The target was dihydrofolate reductase from Pseudomonadota.

Target sequence: MSVAVAIIAAIAENGVIGDGNHIPWRLPGDFAHFKRMTMGKPLIMGRKTFESIGRPLPGRTNIVVTRQEGYQPDGVIVISSLEAAMEHAQEIARADRANEVMIGGGAEIYRQALPFADRMYLTQVMLEPQGDTYFPPIDFEQWKPGGEISVAAHPQDSAAFRVRVYRRNPLARR

Starting binder sequence: MKPPSEMTDDELEREIRRLAELIGDPDASLSSGFPGSYARMYALVDELDEARDELARRRREAAQ

The two are predicted to dock like this:
Amino acid sequence: MSVAVAIIAAIAENGVIGDGNHIPWRLPGDFAHFKRMTMGKPLIMGRKTFESIGRPLPGRTNIVVTRQEGYQPDGVIVISSLEAAMEHAQEIARADRANEVMIGGGAEIYRQALPFADRMYLTQVMLEPQGDTYFPPIDFEQWKPGGEISVAAHPQDSAAFRVRVYRRNPLARR
Amino acid sequence: MKPPSEMTDDELEREIRRLAELIGDPDASLSSGFPGSYARMYALVDELDEARDELARRRREAAQ
Repeated sequence: MSVAVAIIAAIAENGVIGDGNHIPWRLPGDFAHFKRMTMGKPLIMGRKTFESIGRPLPGRTNIVVTRQEGYQPDGVIVISSLEAAMEHAQEIARADRANEVMIGGGAEIYRQALPFADRMYLTQVMLEPQGDTYFPPIDFEQWKPGGEISVAAHPQDSAAFRVRVYRRNPLARR
Repeated sequence: MKPPSEMTDDELEREIRRLAELIGDPDASLSSGFPGSYARMYALVDELDEARDELARRRREAAQ
């Protein structure tokens, strides 16, 4: 059956994302949420995001999108376009009986993925930090609320956050 | 970096504390030697969980 394309992101109230920027917040609860949502699923990310993570994340098929020639870190699949990466990830997900493939950023990958995504899992962080990297504009006429995911607060979370689910609005596609 | 299965119990407990501090402290990235972007924290969560799982495994075996 079809495999959904899902974006997972943490976004401050002012739109800042943590794609390699210095961010004055740490959210252990959100990090745990990210692991839970991506485990057992293909995870697509850009090269800079992968390098910021620093290693392939275990238990997930790591797919890195880049056109950089000769780039082939151990433990990842490298593909030169996001469209090809999504197709490949969906093949893997079907074989593994996963229902989603996950788009993990950064900003350029989110921007390219947004027209194709079926779902978004957005951690909305209740801060307005300085930053130079932003989540792309969201046309909320294309998206309907799909509820919230309950994530237990962690004692060391430096800010409040909520995880909201959005599903692509079928009425807006007409 | 040495995998949790190769650490002594004392090393493992110290590594768990170190990883938990790095994950929870927004200023930890300013320390010398910390590689930290926000995205690095995703990998540290996996590392912390691996270390905790190994220590829990050892404690279950010791209780048998």

Every structure and effect described here came from computational prediction, not measurement.

Round 1 changed the binder's I to V at position 23 and D to S at position 46. I23 had packed on target P28 and F31, while D46 lay against target K35 and P58 and formed salt bridges with K35 and R60. Predicted binding was far worse than that of the starting design, which remained the working design. The variant could not be placed reliably, perhaps because it lacked both hydrophobic bulk and a paired charge.

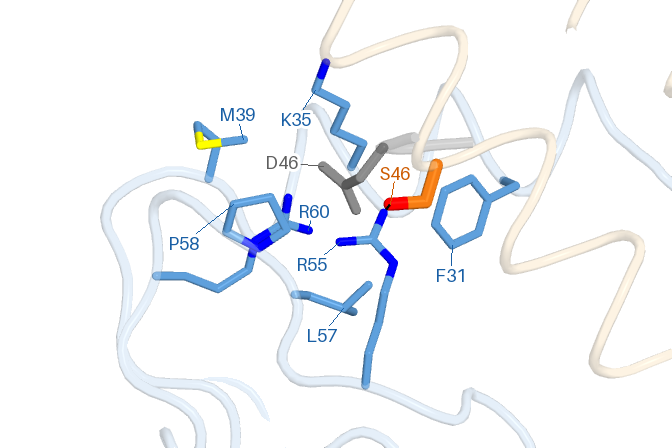
D to S at position 46 near target K35, P58 and R60, with the old side chain gray, the new one orange and target residues blue. Only one of the repeated predictions is pictured each time, with dashes for its possible hydrogen bonds; the description keeps to bonds found in a majority of the models.

Round 2 changed M to Q at position 41, which had rested on target R26 and F31, and D to N at position 49, the salt-bridge partner of target K35. Modelled affinity diminished sharply, and no dependable pose emerged. Amides may have been poor substitutes for a nonpolar contact and a full charge.

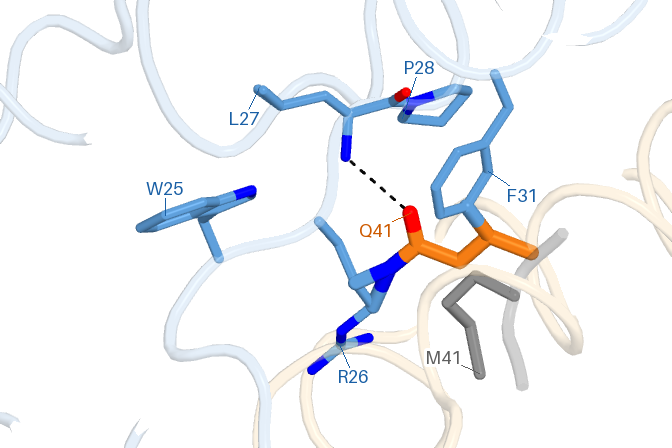
M to Q at position 41 near target R26 and F31.

Round 3 combined S to K at position 37, Y to W at 42, D to E at 46 and E to D at 47. S37 had hydrogen-bonded to the backbone of target S52, Y42 had packed on target F31 and F34, and the acids had paired with target K35, R60 and R55. For predicted binding, the set was very harmful. The pose was uncertain even though both acidic charges were preserved, so side-chain size or reach may have mattered.

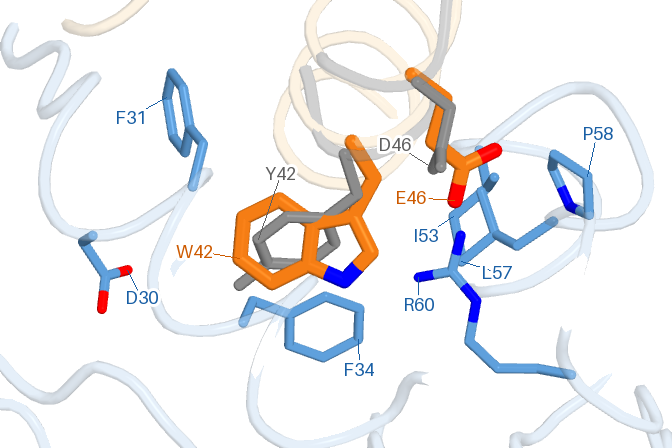
Y to W at position 42 and D to E at 46, overlaid on the earlier pose near target F31, F34 and R60.

Round 4 introduced A to L at position 20, M to F at 41, Y to I at 42 and E to L at 50. On the target, A20 had grazed Q156, M41 had met R26 and F31, Y42 had met F31 and F34, and E50 had paired with R55. By the model's reckoning, the variant was a much weaker binder. It had no convincing placement, suggesting that added hydrophobicity could not replace shape and charge matching.

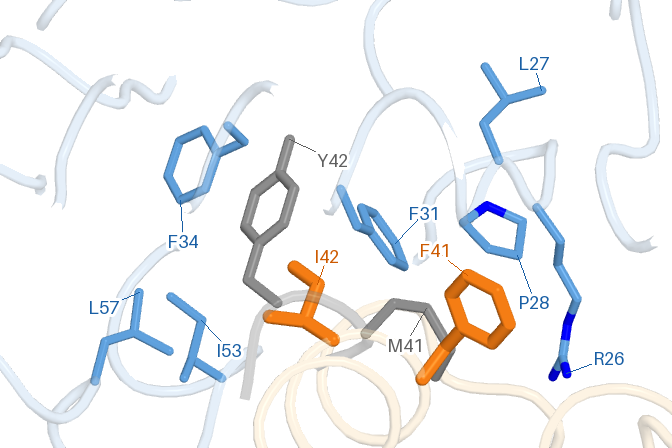
M to F at position 41 and Y to I at 42 near target R26, F31 and F34.

Round 5 changed Y to Q at position 42, beside target F31 and F34, and D to L at position 46, beside target K35, P58 and R60. Predicted binding fell far below that of the working design, and the pose was unresolved. A polar group facing aromatic rings and a nonpolar one facing basic residues were both plausible mismatches.

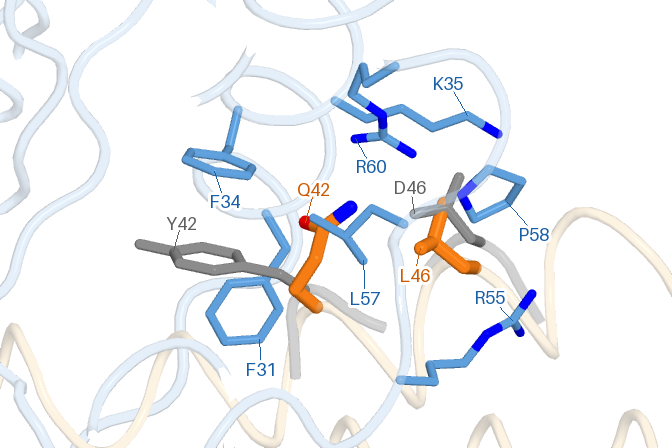
Y to Q at position 42 and D to L at 46, overlaid on the earlier pose near target F31, F34, K35 and R60.

Round 6 changed P to L at position 26, a loop residue lying against target R26, and A to M at position 39, which had touched target S52. Computed affinity dropped steeply, with no reliable pose. Leucine may have loosened the loop, or methionine may have needed too much room.

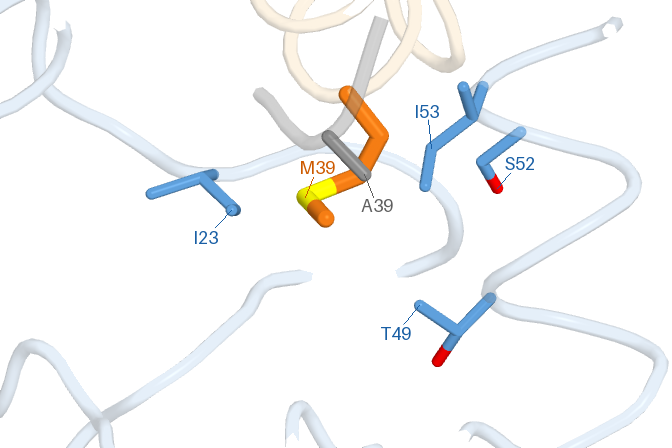
A to M at position 39 near target T49, S52 and I53.

Round 7 changed I to R at position 23 and R to F at position 40. I23 had covered target P28 and F31, and R40 had hydrogen-bonded to the backbone of target S52 and I53. The pair was harmful to predicted binding and left the placement uncertain. Possible causes were a charge on a nonpolar patch and the loss of arginine's hydrogen-bond donors.

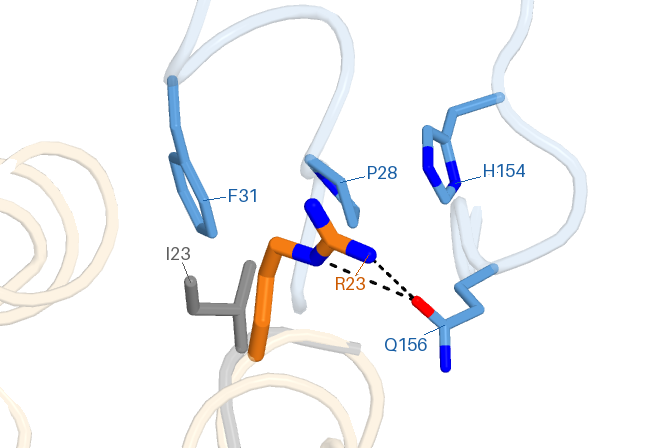
I to R at position 23 near target P28 and F31.

Round 8 paired P to L at position 26, next to target R26, with Y to L at position 38. Y38 had packed on target W25 and F31 and hydrogen-bonded to target D30. The model rated this variant a weaker binder and could not settle its pose. The loop mutation was shared with round 6, but neither round isolated it.

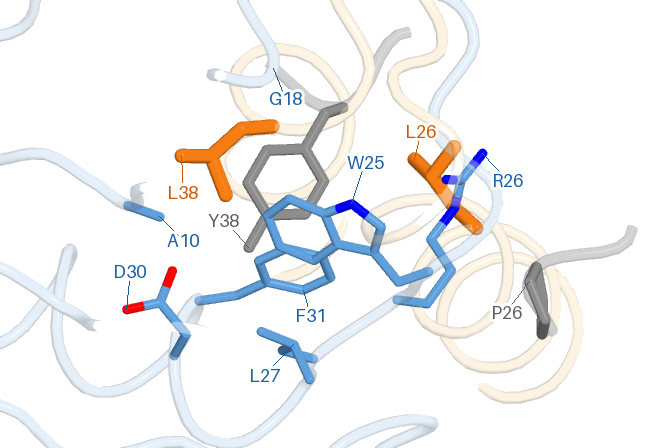
Y to L at position 38 and P to L at 26, overlaid on the earlier pose near target W25, R26, D30 and F31.

Round 9 made L to Q at position 22, I to Y at 23, Y to L at 38 and E to R at 47. On the target, L22 had brushed R26, I23 had met P28 and F31, Y38 had met W25, D30 and F31, and E47 had paired with R55. Binding was predicted to be far worse, without a trustworthy pose. Repulsion between the new arginine and target R55 was one possible cause.

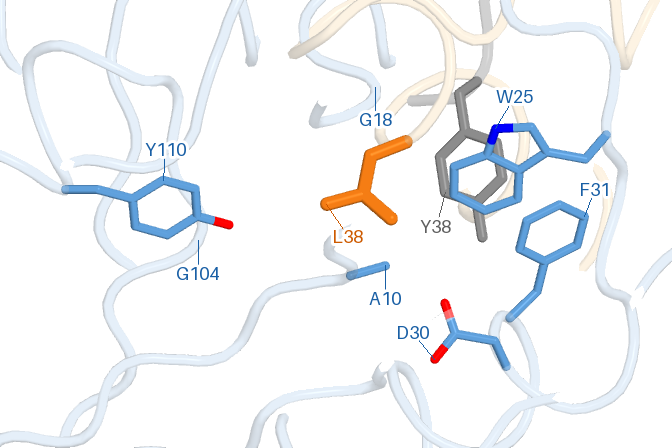
Y to L at position 38, overlaid on the earlier pose near target W25, D30 and F31.

Round 10 changed A to I at position 39, against target S52, and Y to L at position 42, against target F31 and F34. Modelled affinity was greatly diminished, and the binder had no clear placement. Isoleucine may have crowded its site, or leucine may have fitted the phenylalanines less well than tyrosine.

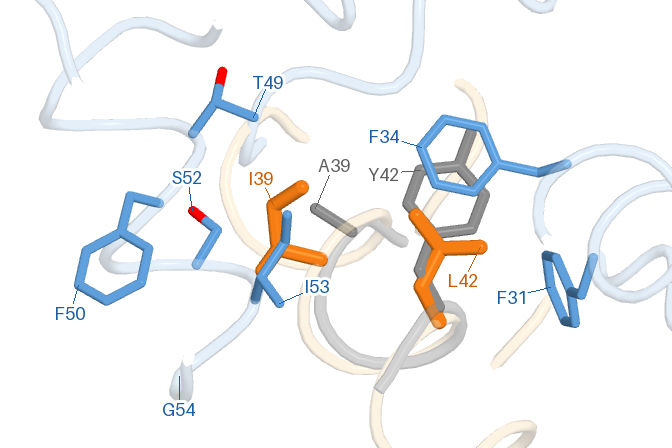
Y to L at position 42 and A to I at 39, overlaid on the earlier pose near target F31, F34 and S52.

Round 11 made D to N at position 9, G to P at 36, Y to L at 38 and A to P at 39. D9 had no steady contact, G36 had skimmed target R26, Y38 had engaged target W25, D30 and F31, and A39 had touched target S52. For predicted binding, the set was beneficial, and it became the working design.

L38 packed on target I23 and F31, P39 on target T49, S52 and I53, and P36 lightly approached target N21, H22 and I23. N9 stayed clear of the target, and binder A43 lost contact with target R55. The prolines may have stiffened the entry to the second helix. Since L38 had also appeared in rounds 8 and 9, its value could not be separated from its companions.

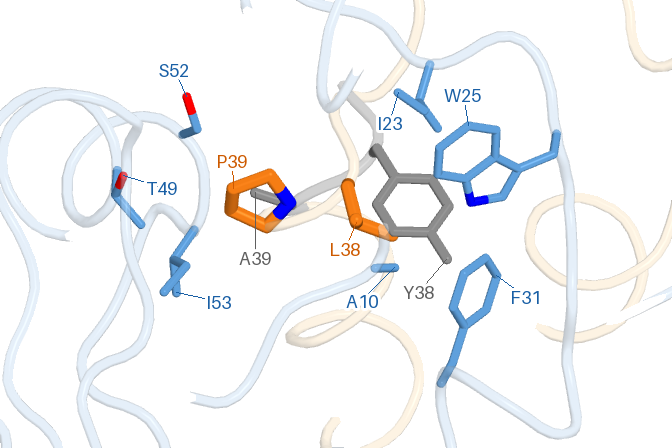
Y to L at position 38 and A to P at 39 near target I23, F31, T49, S52 and I53.

Round 12 changed P to A at position 36, at the edge of target N21, H22 and I23, and D to R at position 53, which had no steady contact. By the model's reckoning, the variant bound more weakly than the working design. A36 gained a backbone hydrogen bond with target I23, but R53 sat near the like-charged target K35. Repulsion or a more flexible loop may have outweighed the new bond.

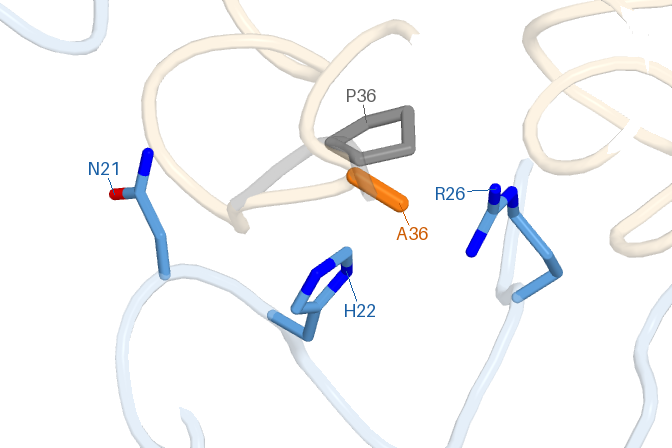
P to A at position 36 near target N21, H22 and R26.

Round 13 changed D to N at position 25, which had grazed target R26, and M to L at position 41, by then packed only on target F31. Predicted binding was better than that of the working design, and both mutations were kept. N25 remained marginal, whereas L41 reached target I23, R26 and F31. Binder P36 also settled against target R26, although E47 lost its salt bridge to target R55. Branched leucine may have filled the space better, but it was not tested alone.

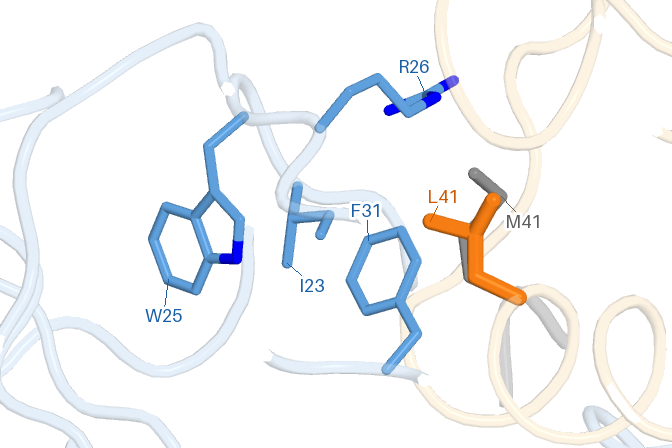
M to L at position 41 near target I23, R26 and F31.

Round 14 changed L to W at position 41, which had contacted target I23, R26 and F31, and Y to F at position 42, which had contacted target F31 and F34. Expected affinity diminished greatly, and no firm pose was found. Tryptophan may have been too bulky, though the missing tyrosine hydroxyl could also have contributed.

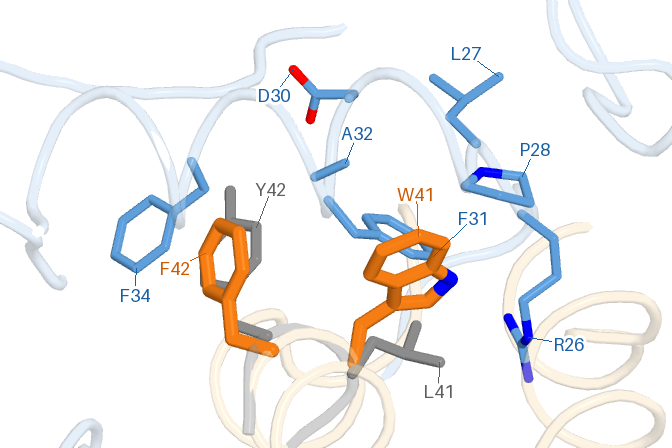
L to W at position 41 and Y to F at 42, overlaid on the earlier pose near target R26, F31 and F34.

Round 15 changed I to M at position 23, on target P28 and F31, and P to E at position 39, on target T49, S52 and I53. These mutations were very harmful to predicted binding and left the pose in doubt. Both traded a compact side chain for a flexible one, and glutamate may have brought an unpaired charge into the interface.

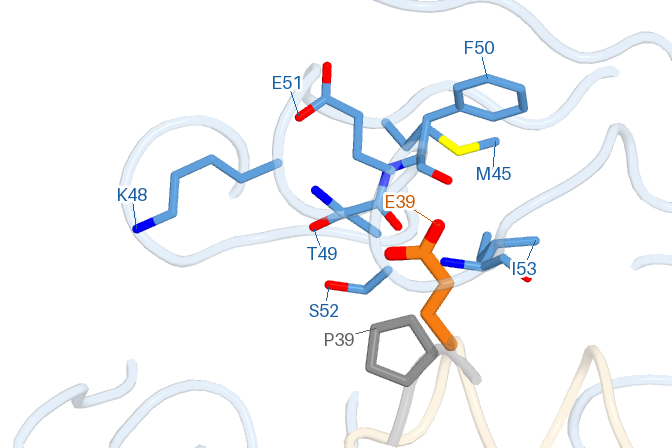
P to E at position 39, overlaid on the earlier pose near target T49, S52 and I53.

Round 16 changed S to T at position 29 and L to A at position 44, neither of which had steadily touched the target. The model judged the variant a stronger binder, and it became the working design. The new residues made no steady contact either. Elsewhere, binder A28 gained a backbone hydrogen bond to target R26, E47 regained its salt bridge with target R55, and A43 left target I53. Any benefit was presumably indirect.

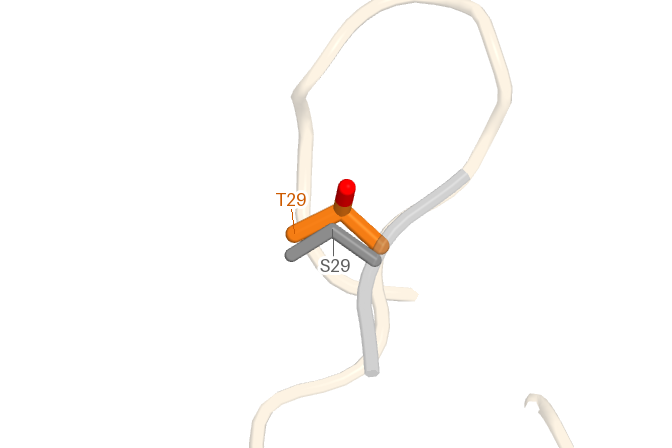
S to T at position 29, with no target residue close enough to be drawn.

Round 17 made I to Q at position 23, P to A at 35, and E to Q at both 47 and 50. I23 had packed on target P28 and F31, P35 had packed on target H22, and both glutamates had paired with target R55. Predicted binding was far worse than that of the working design, with no reliable placement. Weaker packing and the loss of charge around target R55 were plausible causes.

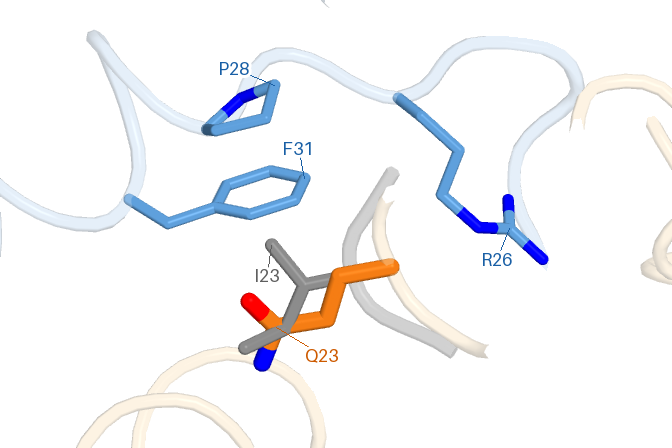
I to Q at position 23, overlaid on the earlier pose near target P28 and F31.

The best design was that of round 16, which also carried the mutations of rounds 11 and 13. Its interface was modelled with confidence, and its predicted binding was far better than that of the starting design.

Final binder sequence: MKPPSEMTNDELEREIRRLAELIGNPDATLSSGFPPSLPRLYAAVDELDEARDELARRRREAAQ

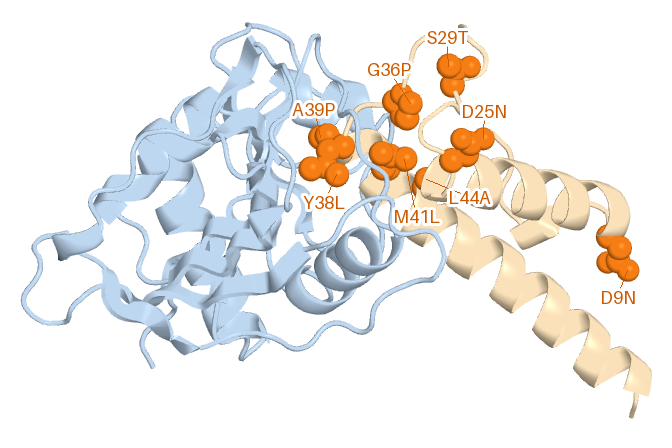
The final complex, with the target pale blue, the binder pale orange and side chains that differ from the start as orange spheres.

The predictions favored a closely fitted hydrophobic cluster around target F31, made of binder I23, L38, L41, Y42 and V45. Every variant that replaced I23 or Y42 fared worse, as did those with glutamine or an aromatic residue at 41. Beside this cluster, they favored compact proline at 39 against target T49 and I53, prolines at 26, 35 and 36 along target R26 and H22, and hydrogen bonds from S37 and R40 to target S52 and I53.

They also favored an acidic face on the second helix, with D46 pairing with target K35 and R60, D49 with K35, and E47 and E50 with R55. Changes to avoid included neutralizing these acids, adding positive charge near them, and placing long side chains at 39. Because mutations always came in groups, these preferences remained inferences about individual positions.